An AhpC/TSA family protein from Hydrotalea poses a mixed chemical problem. The site combines a helical face, where polar and nonpolar side chains lie together, with strands and loops that offer backbone hydrogen bonds. A binder has to cover the greasy patches without stranding polar groups away from water.

Target sequence: MKHFFKIGIYFFVSLFVSFSLQAQPPSPAKKIPEFQFYQFNGKPFGRSQLAKDKLLFIVFFDVTCDHCQHAFQQINAHYAAFKNVGMYLVSLDSEAAMANFLTRFAPNLIGKPNVTLLRDVNNEFIQRFTPRKYPSMFLYNARQQLLLYYDEPEKFPNFLRVIPPVQKSK

Starting nanobody (VHH) sequence: QLQLVESGGGLVQAGGSLRLSCTASGSGYNMGWFRQGPGKEREFVAYITYYDGRTYYADSVKGRFTISRDNAKNTLYLQMNSLKSEDTAVYYCAAIFFEGTILRGVWGKGTRVTVSS

A model of the two together, with the target as the first chain:
Amino acid sequence: MKHFFKIGIYFFVSLFVSFSLQAQPPSPAKKIPEFQFYQFNGKPFGRSQLAKDKLLFIVFFDVTCDHCQHAFQQINAHYAAFKNVGMYLVSLDSEAAMANFLTRFAPNLIGKPNVTLLRDVNNEFIQRFTPRKYPSMFLYNARQQLLLYYDEPEKFPNFLRVIPPVQKSK
Amino acid sequence: QLQLVESGGGLVQAGGSLRLSCTASGSGYNMGWFRQGPGKEREFVAYITYYDGRTYYADSVKGRFTISRDNAKNTLYLQMNSLKSEDTAVYYCAAIFFEGTILRGVWGKGTRVTVSS
């Protein structure tokens, strides 16, 4: 007498569809957020100190970034178009490193009263402005609403199409 | 007030050498050389930091030009070797520093360099 117990093993092939958790691409800040950056005399600089009634051009950069060098060379070559724009150049880098970078790649910006350099001492820029990469270039209107964002130096000319021509005085 | 006075410009044959000097009325500044060719905008040439003496050069002059300084004399130098016709320009000494949020520059009157072919 042969007793065969057939144990039916049900192989449940669970198709685990592994969705890679892909971080959603950063969405550049549609409005200028609250922030606290620092001047090189140690004083704070916040959103309330931004120029009034002007377009605001905000650039986040790293002094070791080749794309940042190319973007600043474009800004340097076209500074004349920005004379009536509030320009804010923000970096995590030191005073000495930022001075060196501007002197080498954007010397036309030296001494310009509409050009403000700020240090992001507390690493606030990424969390608040949500840039995609270095360099990040933001153009805001006078109501602090985002008009254009680019992070590729090749796209810099698109800002020139939006900025009004500089008018002659008289 | 900080004053900068350049000297050492002149006429030189292509392939020749020239040394520019800049005497400053004060110390403690990062310093640089800029130049402006005929019908061109002012361009960066060389830069030296005050505290650690690091040097930086425009690609067009790397290996040919050397920036240095003598802090005891408050004097900045630019040694220019293997000169080319495209090096013809007015050369400006500059002191670069921050005032709050603004990067400032103080400039000399310039010294003319002409490179003949």
């Amino acid at each position: 007498m042969k007793h065969f117990f057939k144990i039916g093993i049900y192989f449940f092939v669970s198709l685990f569809v592994s969705f890679s958790l892909q971080a959603q691409p950063p969405s550049p800040a549609k409005k200028i957020p609250e922030f606290q950056f620092y001047q090189f005399n140690g004083k704070p600089f916040g959103r309330s100190q931004l120029a009034k009634d002007k377009l605001l051009f905000i650039v986040f950069f790293d002094v070791t970034c080749d794309h940042c060098q190319h973007a600043f060379q474009q800004i340097n070559a076209h500074y004349a178009a920005f004379k009536n724009v509030g320009m804010y150049l923000v970096s995590l880098d030191s005073e000495a490193a930022m001075a060196n970078f501007l002197t080498r790649f954007a010397p036309n910006l030296i001494g310009k009263p509409n050009v403000t350099l700020l240090r992001d001492v507390n690493n606030e820029f990424i969390q608040r402005f949500t840039p995609r990469k270095y360099p990040s270039m933001f153009l805001y209107n006078a109501r602090q609403q985002l008009l254009l964002y680019y992070d590729e130096p090749e796209k810099f000319p698109n800002f020139l199409r939006v900025i009004p021509p500089v008018q002659k005085s008289k | 007030q900080l004053q900068l006075v350049e000297s050492g410009g002149g006429l030189v044959q292509a392939g020749g050498s020239l040394r520019l000097s800049c005497t400053a009325s004060g110390s403690g500044y990062n310093m640089g050389w800029f130049r402006q060719g005929p019908g061109k905008e002012r361009e960066f040439v060389a830069y030296i930091t005050y505290y650690d003496g690091r040097t930086y050069y425009a690609d067009s002059v790397k290996g040919r030009f050397t920036i240095s300084r003598d802090n005891a004399k408050n004097t900045l130098y630019l040694q220019m070797n293997s000169l080319k016709s495209e090096d013809t320009a007015v050369y400006y000494c500059a002191a670069i520093f921050f005032e709050g949020t603004i990067l400032r520059g103080v400039w000399g009157k310039g010294t003319r360099v002409t490179v003949s072919s």

Numbering is sequential along each chain and follows no antibody scheme. At the start, binder F34, E41, F44, Y47 and Y56 meet the helical face, while the binder loop from F98 to L103 reaches across to the strands and loops. All structures and binding effects here, however plausible, are computed rather than measured. Each round compares a mutation with the template, the best design so far.

Does T101V strengthen or weaken the complex with the target?

Prediction: It weakens it. Binder T101 rests against target Q39 and T116 and forms a backbone hydrogen bond with target L117. Valine keeps the branched shape but swaps the hydroxyl for a methyl. The variant has no reliable pose, so contacts cannot explain the loss.

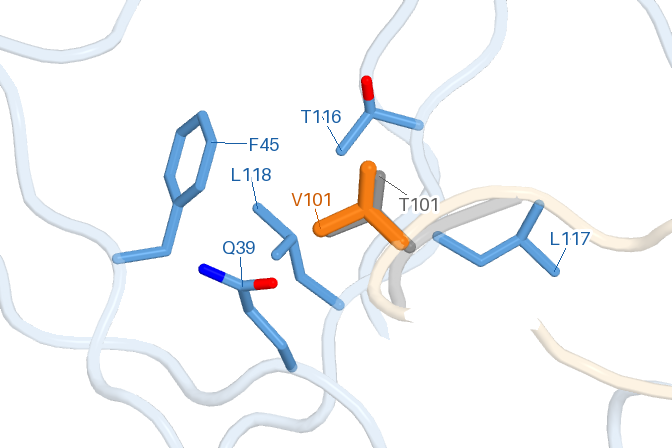
T101V is shown with target Q39, T116 and L117, the old side chain in gray, the new one in orange and target residues in blue. Each close-up shows one of several predicted models, with close polar atoms joined by dashes; a bond that most other predictions lack is treated as absent in the text.

Does T101F affect how the nanobody binds?

Prediction: It seems to, and binding weakens greatly. No dependable pose emerges. An aromatic ring may be too bulky for a position whose backbone must lie close to target L117.

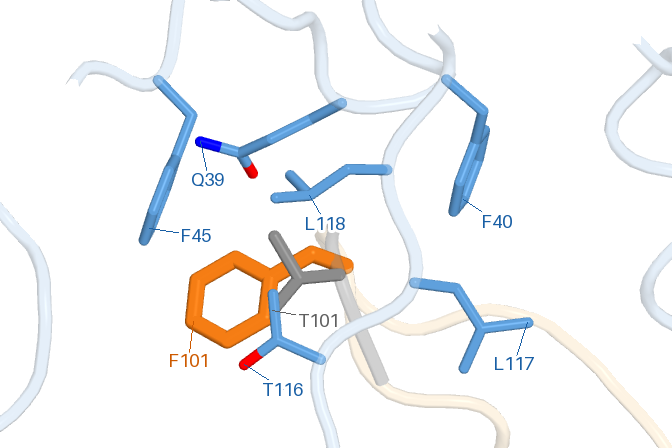
T101F is shown with target Q39, F40, T116 and L117.

Is T101A a gain or a loss for binding?

Prediction: Seemingly a large gain, and this variant becomes the template. Alanine keeps the contact with target Q39 and the backbone bond to target L117. It gives up target T116, and binder I102 no longer sits against target G111. Since packing is lost while the design improves, a small, unbranched side chain probably lets the two backbones pair more comfortably.

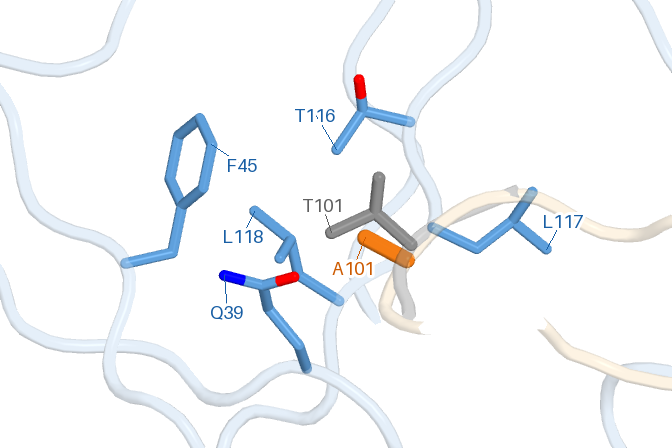
T101A is shown beside target Q39, T116 and L117.

Suppose you are considering ordering G105R. Does it bind better or worse than the template?

Prediction: Worse; binding drops. Binder G105 only grazes target I110. Arginine lies against that residue, as binder L103 now does too, but binder F34 loses its contact with target P107. Making room for a long side chain may shift the binder on the helical face.

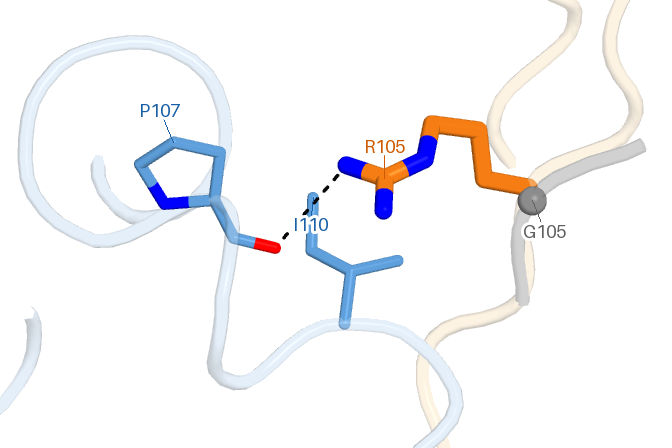
G105R is shown near target P107 and I110.

Does I102P make the complex stronger or weaker?

Prediction: Much weaker. Binder I102 only brushes target K112 and V115, yet the proline variant cannot be placed with confidence. Proline restricts the backbone and removes its amide hydrogen, which may distort the stretch between binder A101 and L103, both hydrogen-bonded to the target.

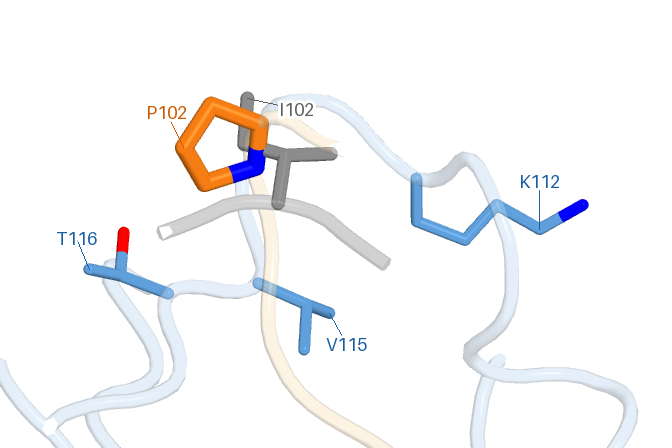
I102P is laid onto the earlier design's pose, beside target K112, V115 and T116.

Does L103G have any effect on binding?

Prediction: Apparently so, as binding falls sharply. Binder L103 nestles against target A99 and L102 and makes a backbone hydrogen bond with target G111. With glycine there is no trustworthy pose. The mutation probably removes a hydrophobic anchor and loosens the loop as well.

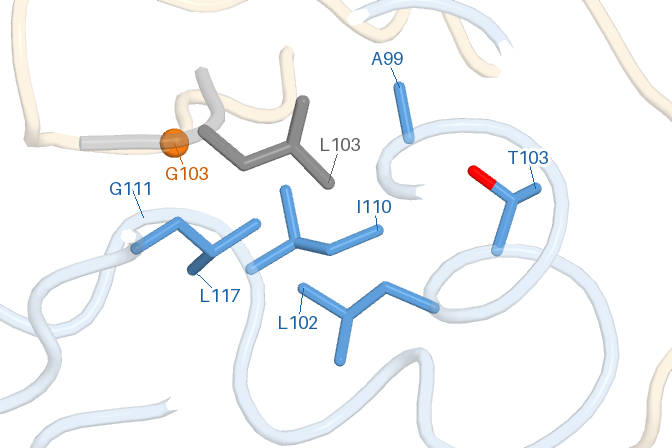
L103G is shown among target A99, L102, I110 and G111.

Would you count I96V as a gain or a loss?

Prediction: Seemingly neither, so the template keeps I96. At this binder position, isoleucine and valine both just skim target T103 and I110. Trimming one carbon from so marginal a contact appears to cost little.

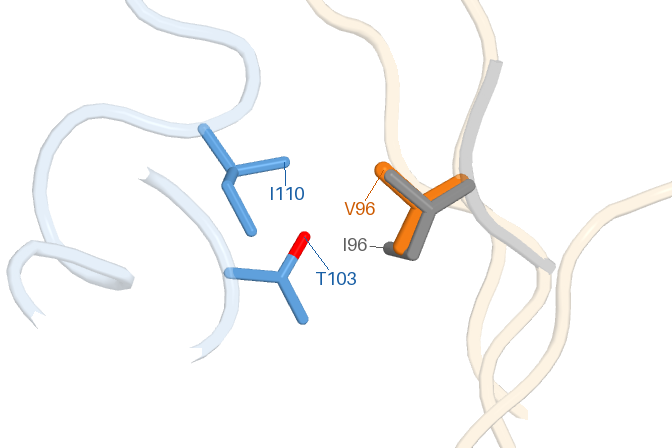
I96V is shown next to target T103 and I110.

Before ordering G100N, would you expect it to bind better or worse than the template?

Prediction: Worse. Binder G100 forms a backbone hydrogen bond with target F40. Asparagine keeps it and adds both packing and a hydrogen bond with target N41, so the contacts do not explain the drop. The loop may need a backbone shape that glycine adopts more easily.

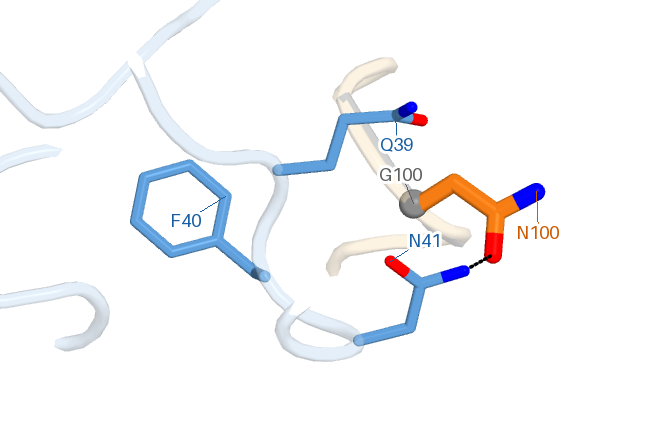
G100N is shown with target Q39, F40 and N41.

Does N30P strengthen or weaken the complex?

Prediction: It weakens it greatly. Binder N30 has no lasting contact with the target, and the variant yields no reliable pose. The effect is presumably indirect, perhaps because proline bends its own loop and disturbs the neighboring binding surface.

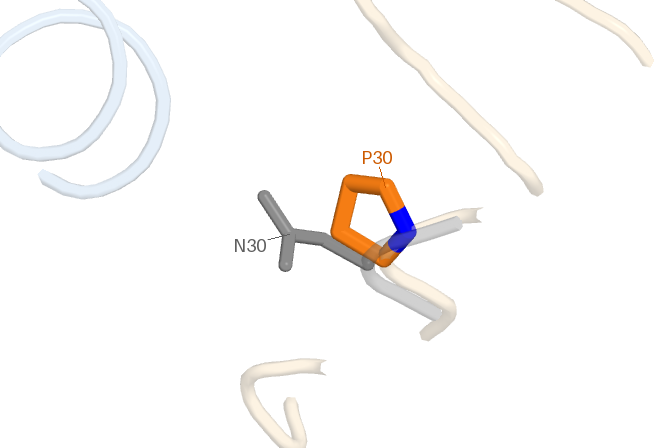
N30P is laid onto the earlier design's pose, with no target residue close enough to draw.

Does R104Y change how well the nanobody binds?

Prediction: It doesn't appear to, and the template keeps arginine. Binder R104 sits at the fringe of target I110 and G111, and so does tyrosine. Trading a positive charge for an aromatic ring with so little effect suggests that neither side chain contributes much.

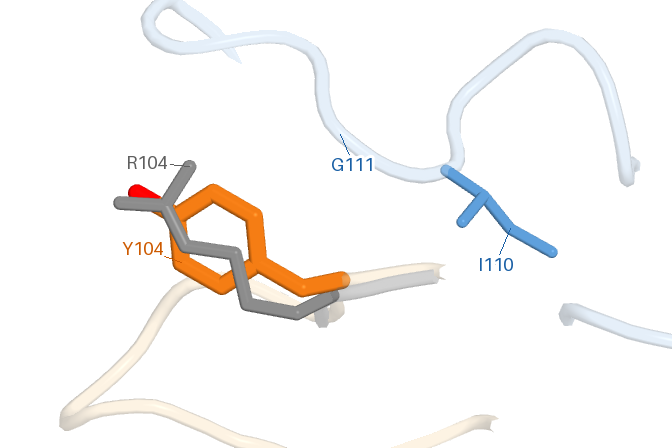
Binder mutation R104Y is shown near target I110 and G111.

In your view, is A101S a gain or a loss?

Prediction: Seemingly a loss. Like alanine, serine touches target Q39 and keeps the backbone bond to target L117, so the contacts offer no explanation. Its hydroxyl may shed water without finding a new partner. Together with threonine, valine and phenylalanine, it suggests a position best suited to something both small and nonpolar.

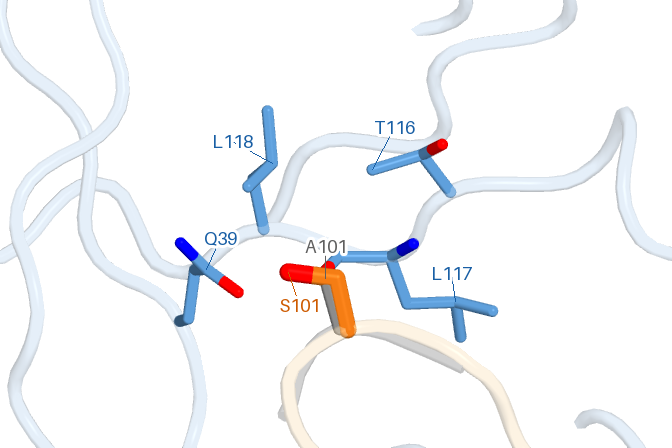
A101S is shown with target Q39, T116, L117 and L118.

You are deciding whether to order Y56W. Does it bind better or worse than the template?

Prediction: Better; binding improves, and Y56W joins T101A in the template. Tryptophan lies against target N100 and R104, just as tyrosine does, and binder L103 gains packing with target I110. The broader ring plausibly covers more of the target's asparagine and arginine, whose flat polar ends can stack on aromatic surfaces.

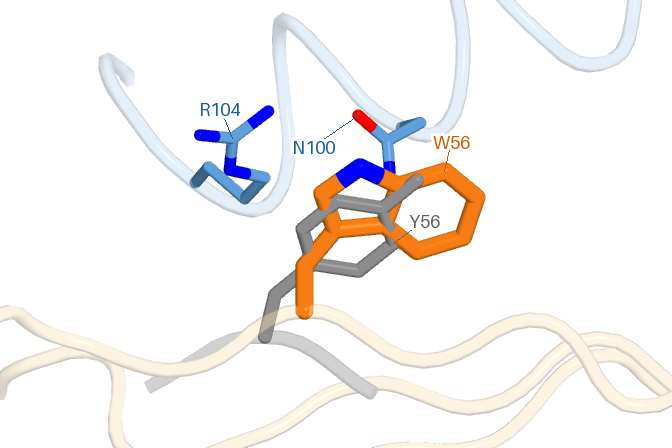
Y56W is shown beside target N100 and R104.

Does T49E tighten or loosen the complex?

Prediction: It tightens it, and T49E is carried forward. Binder T49 makes no consistent target contact, whereas glutamate forms a hydrogen bond with target N100. The longer side chain probably helps by bringing a carboxylate acceptor within reach of that asparagine's amide.

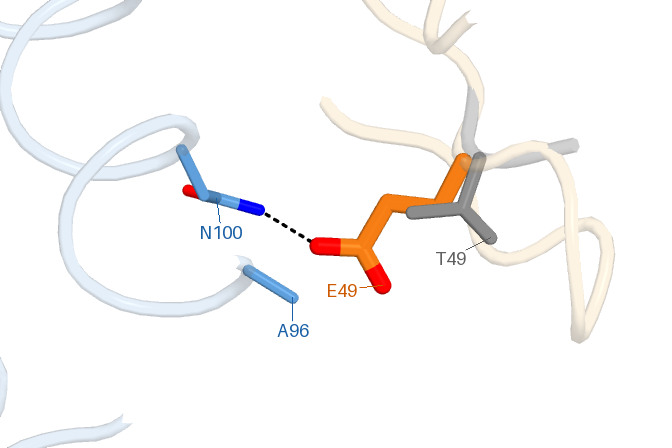
T49E is shown with target A96 and N100.

Does F98K affect binding to the target?

Prediction: It seems to, and binding weakens greatly. Binder F98 packs among target F40, E95, A99 and L117. Lysine still touches target F40, hydrogen-bonds to its backbone and forms a salt bridge with target E95. Elsewhere, binder A101 picks up target N41, and binder L103 trades target L102 for L117. However, the backbone bonds from binder G100 to target F40 and from binder A101 to target L117 both disappear. The ring probably seats the whole loop, a role that the new polar contacts cannot fill.

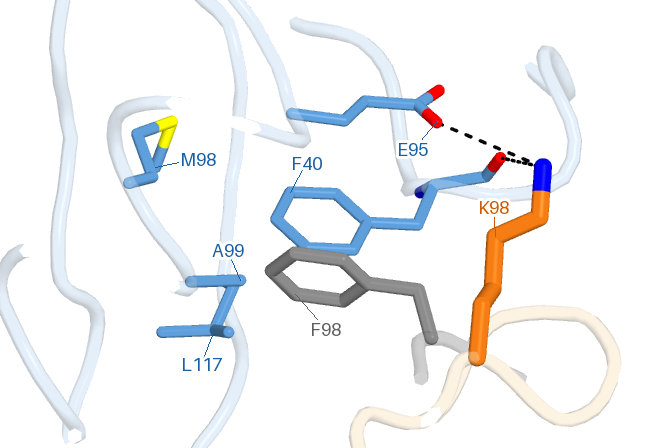
F98K is shown among target F40, E95, A99 and L117.

Does G105Q amount to a gain or a loss?

Prediction: Seemingly a loss. Glutamine presses against target I110, which glycine hardly reaches, but binder I96 loses the packing it has with I110 in the current template. As with arginine, one contact comes at the expense of another, suggesting that the space or flexibility glycine provides is worth more.

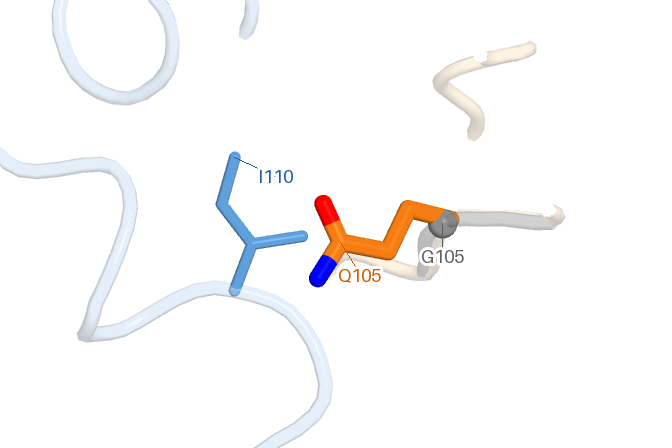
G105Q is shown next to target I110.

The best design of the series is T49E/Y56W/T101A. It is predicted to bind far better than the start, and its interface is modelled with confidence.

Final sequence: QLQLVESGGGLVQAGGSLRLSCTASGSGYNMGWFRQGPGKEREFVAYIEYYDGRTWYADSVKGRFTISRDNAKNTLYLQMNSLKSEDTAVYYCAAIFFEGAILRGVWGKGTRVTVSS

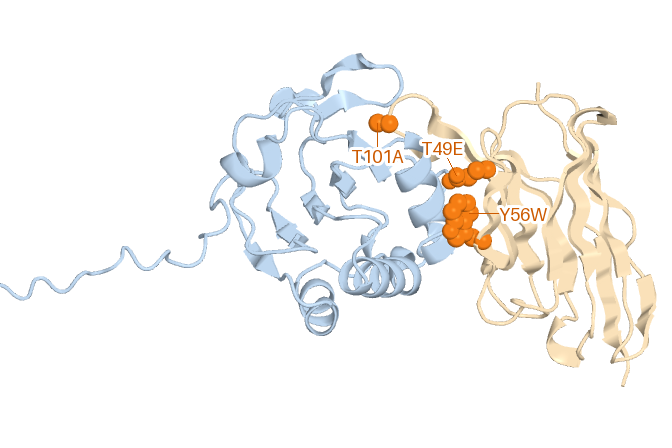
The whole final complex is shown with the target in pale blue, the binder in pale orange and the side chains that differ from the start as orange spheres.

The predictions favor a binder loop that pairs its backbone with the target's, joining binder G100, A101 and L103 to target F40, L117 and G111, respectively. Hydrophobic F98 and L103 appear to anchor this loop, which does best with glycine at 100 and 105 and alanine at 101. Binder positions 96 and 104 tolerate the one substitution tried at each.

On the helical face, the predictions favor a broad aromatic ring at binder position 56 and a hydrogen-bond acceptor with glutamate's reach at 49, both meeting target N100. Binder F34, F44 and Y47 surround target T103, and binder E41 hydrogen-bonds to target N108, though no round tests these four positions.

The predictions argue against bulk or a hydroxyl at binder position 101, proline at 30 or 102, and removing either hydrophobic anchor, even in exchange for a salt bridge.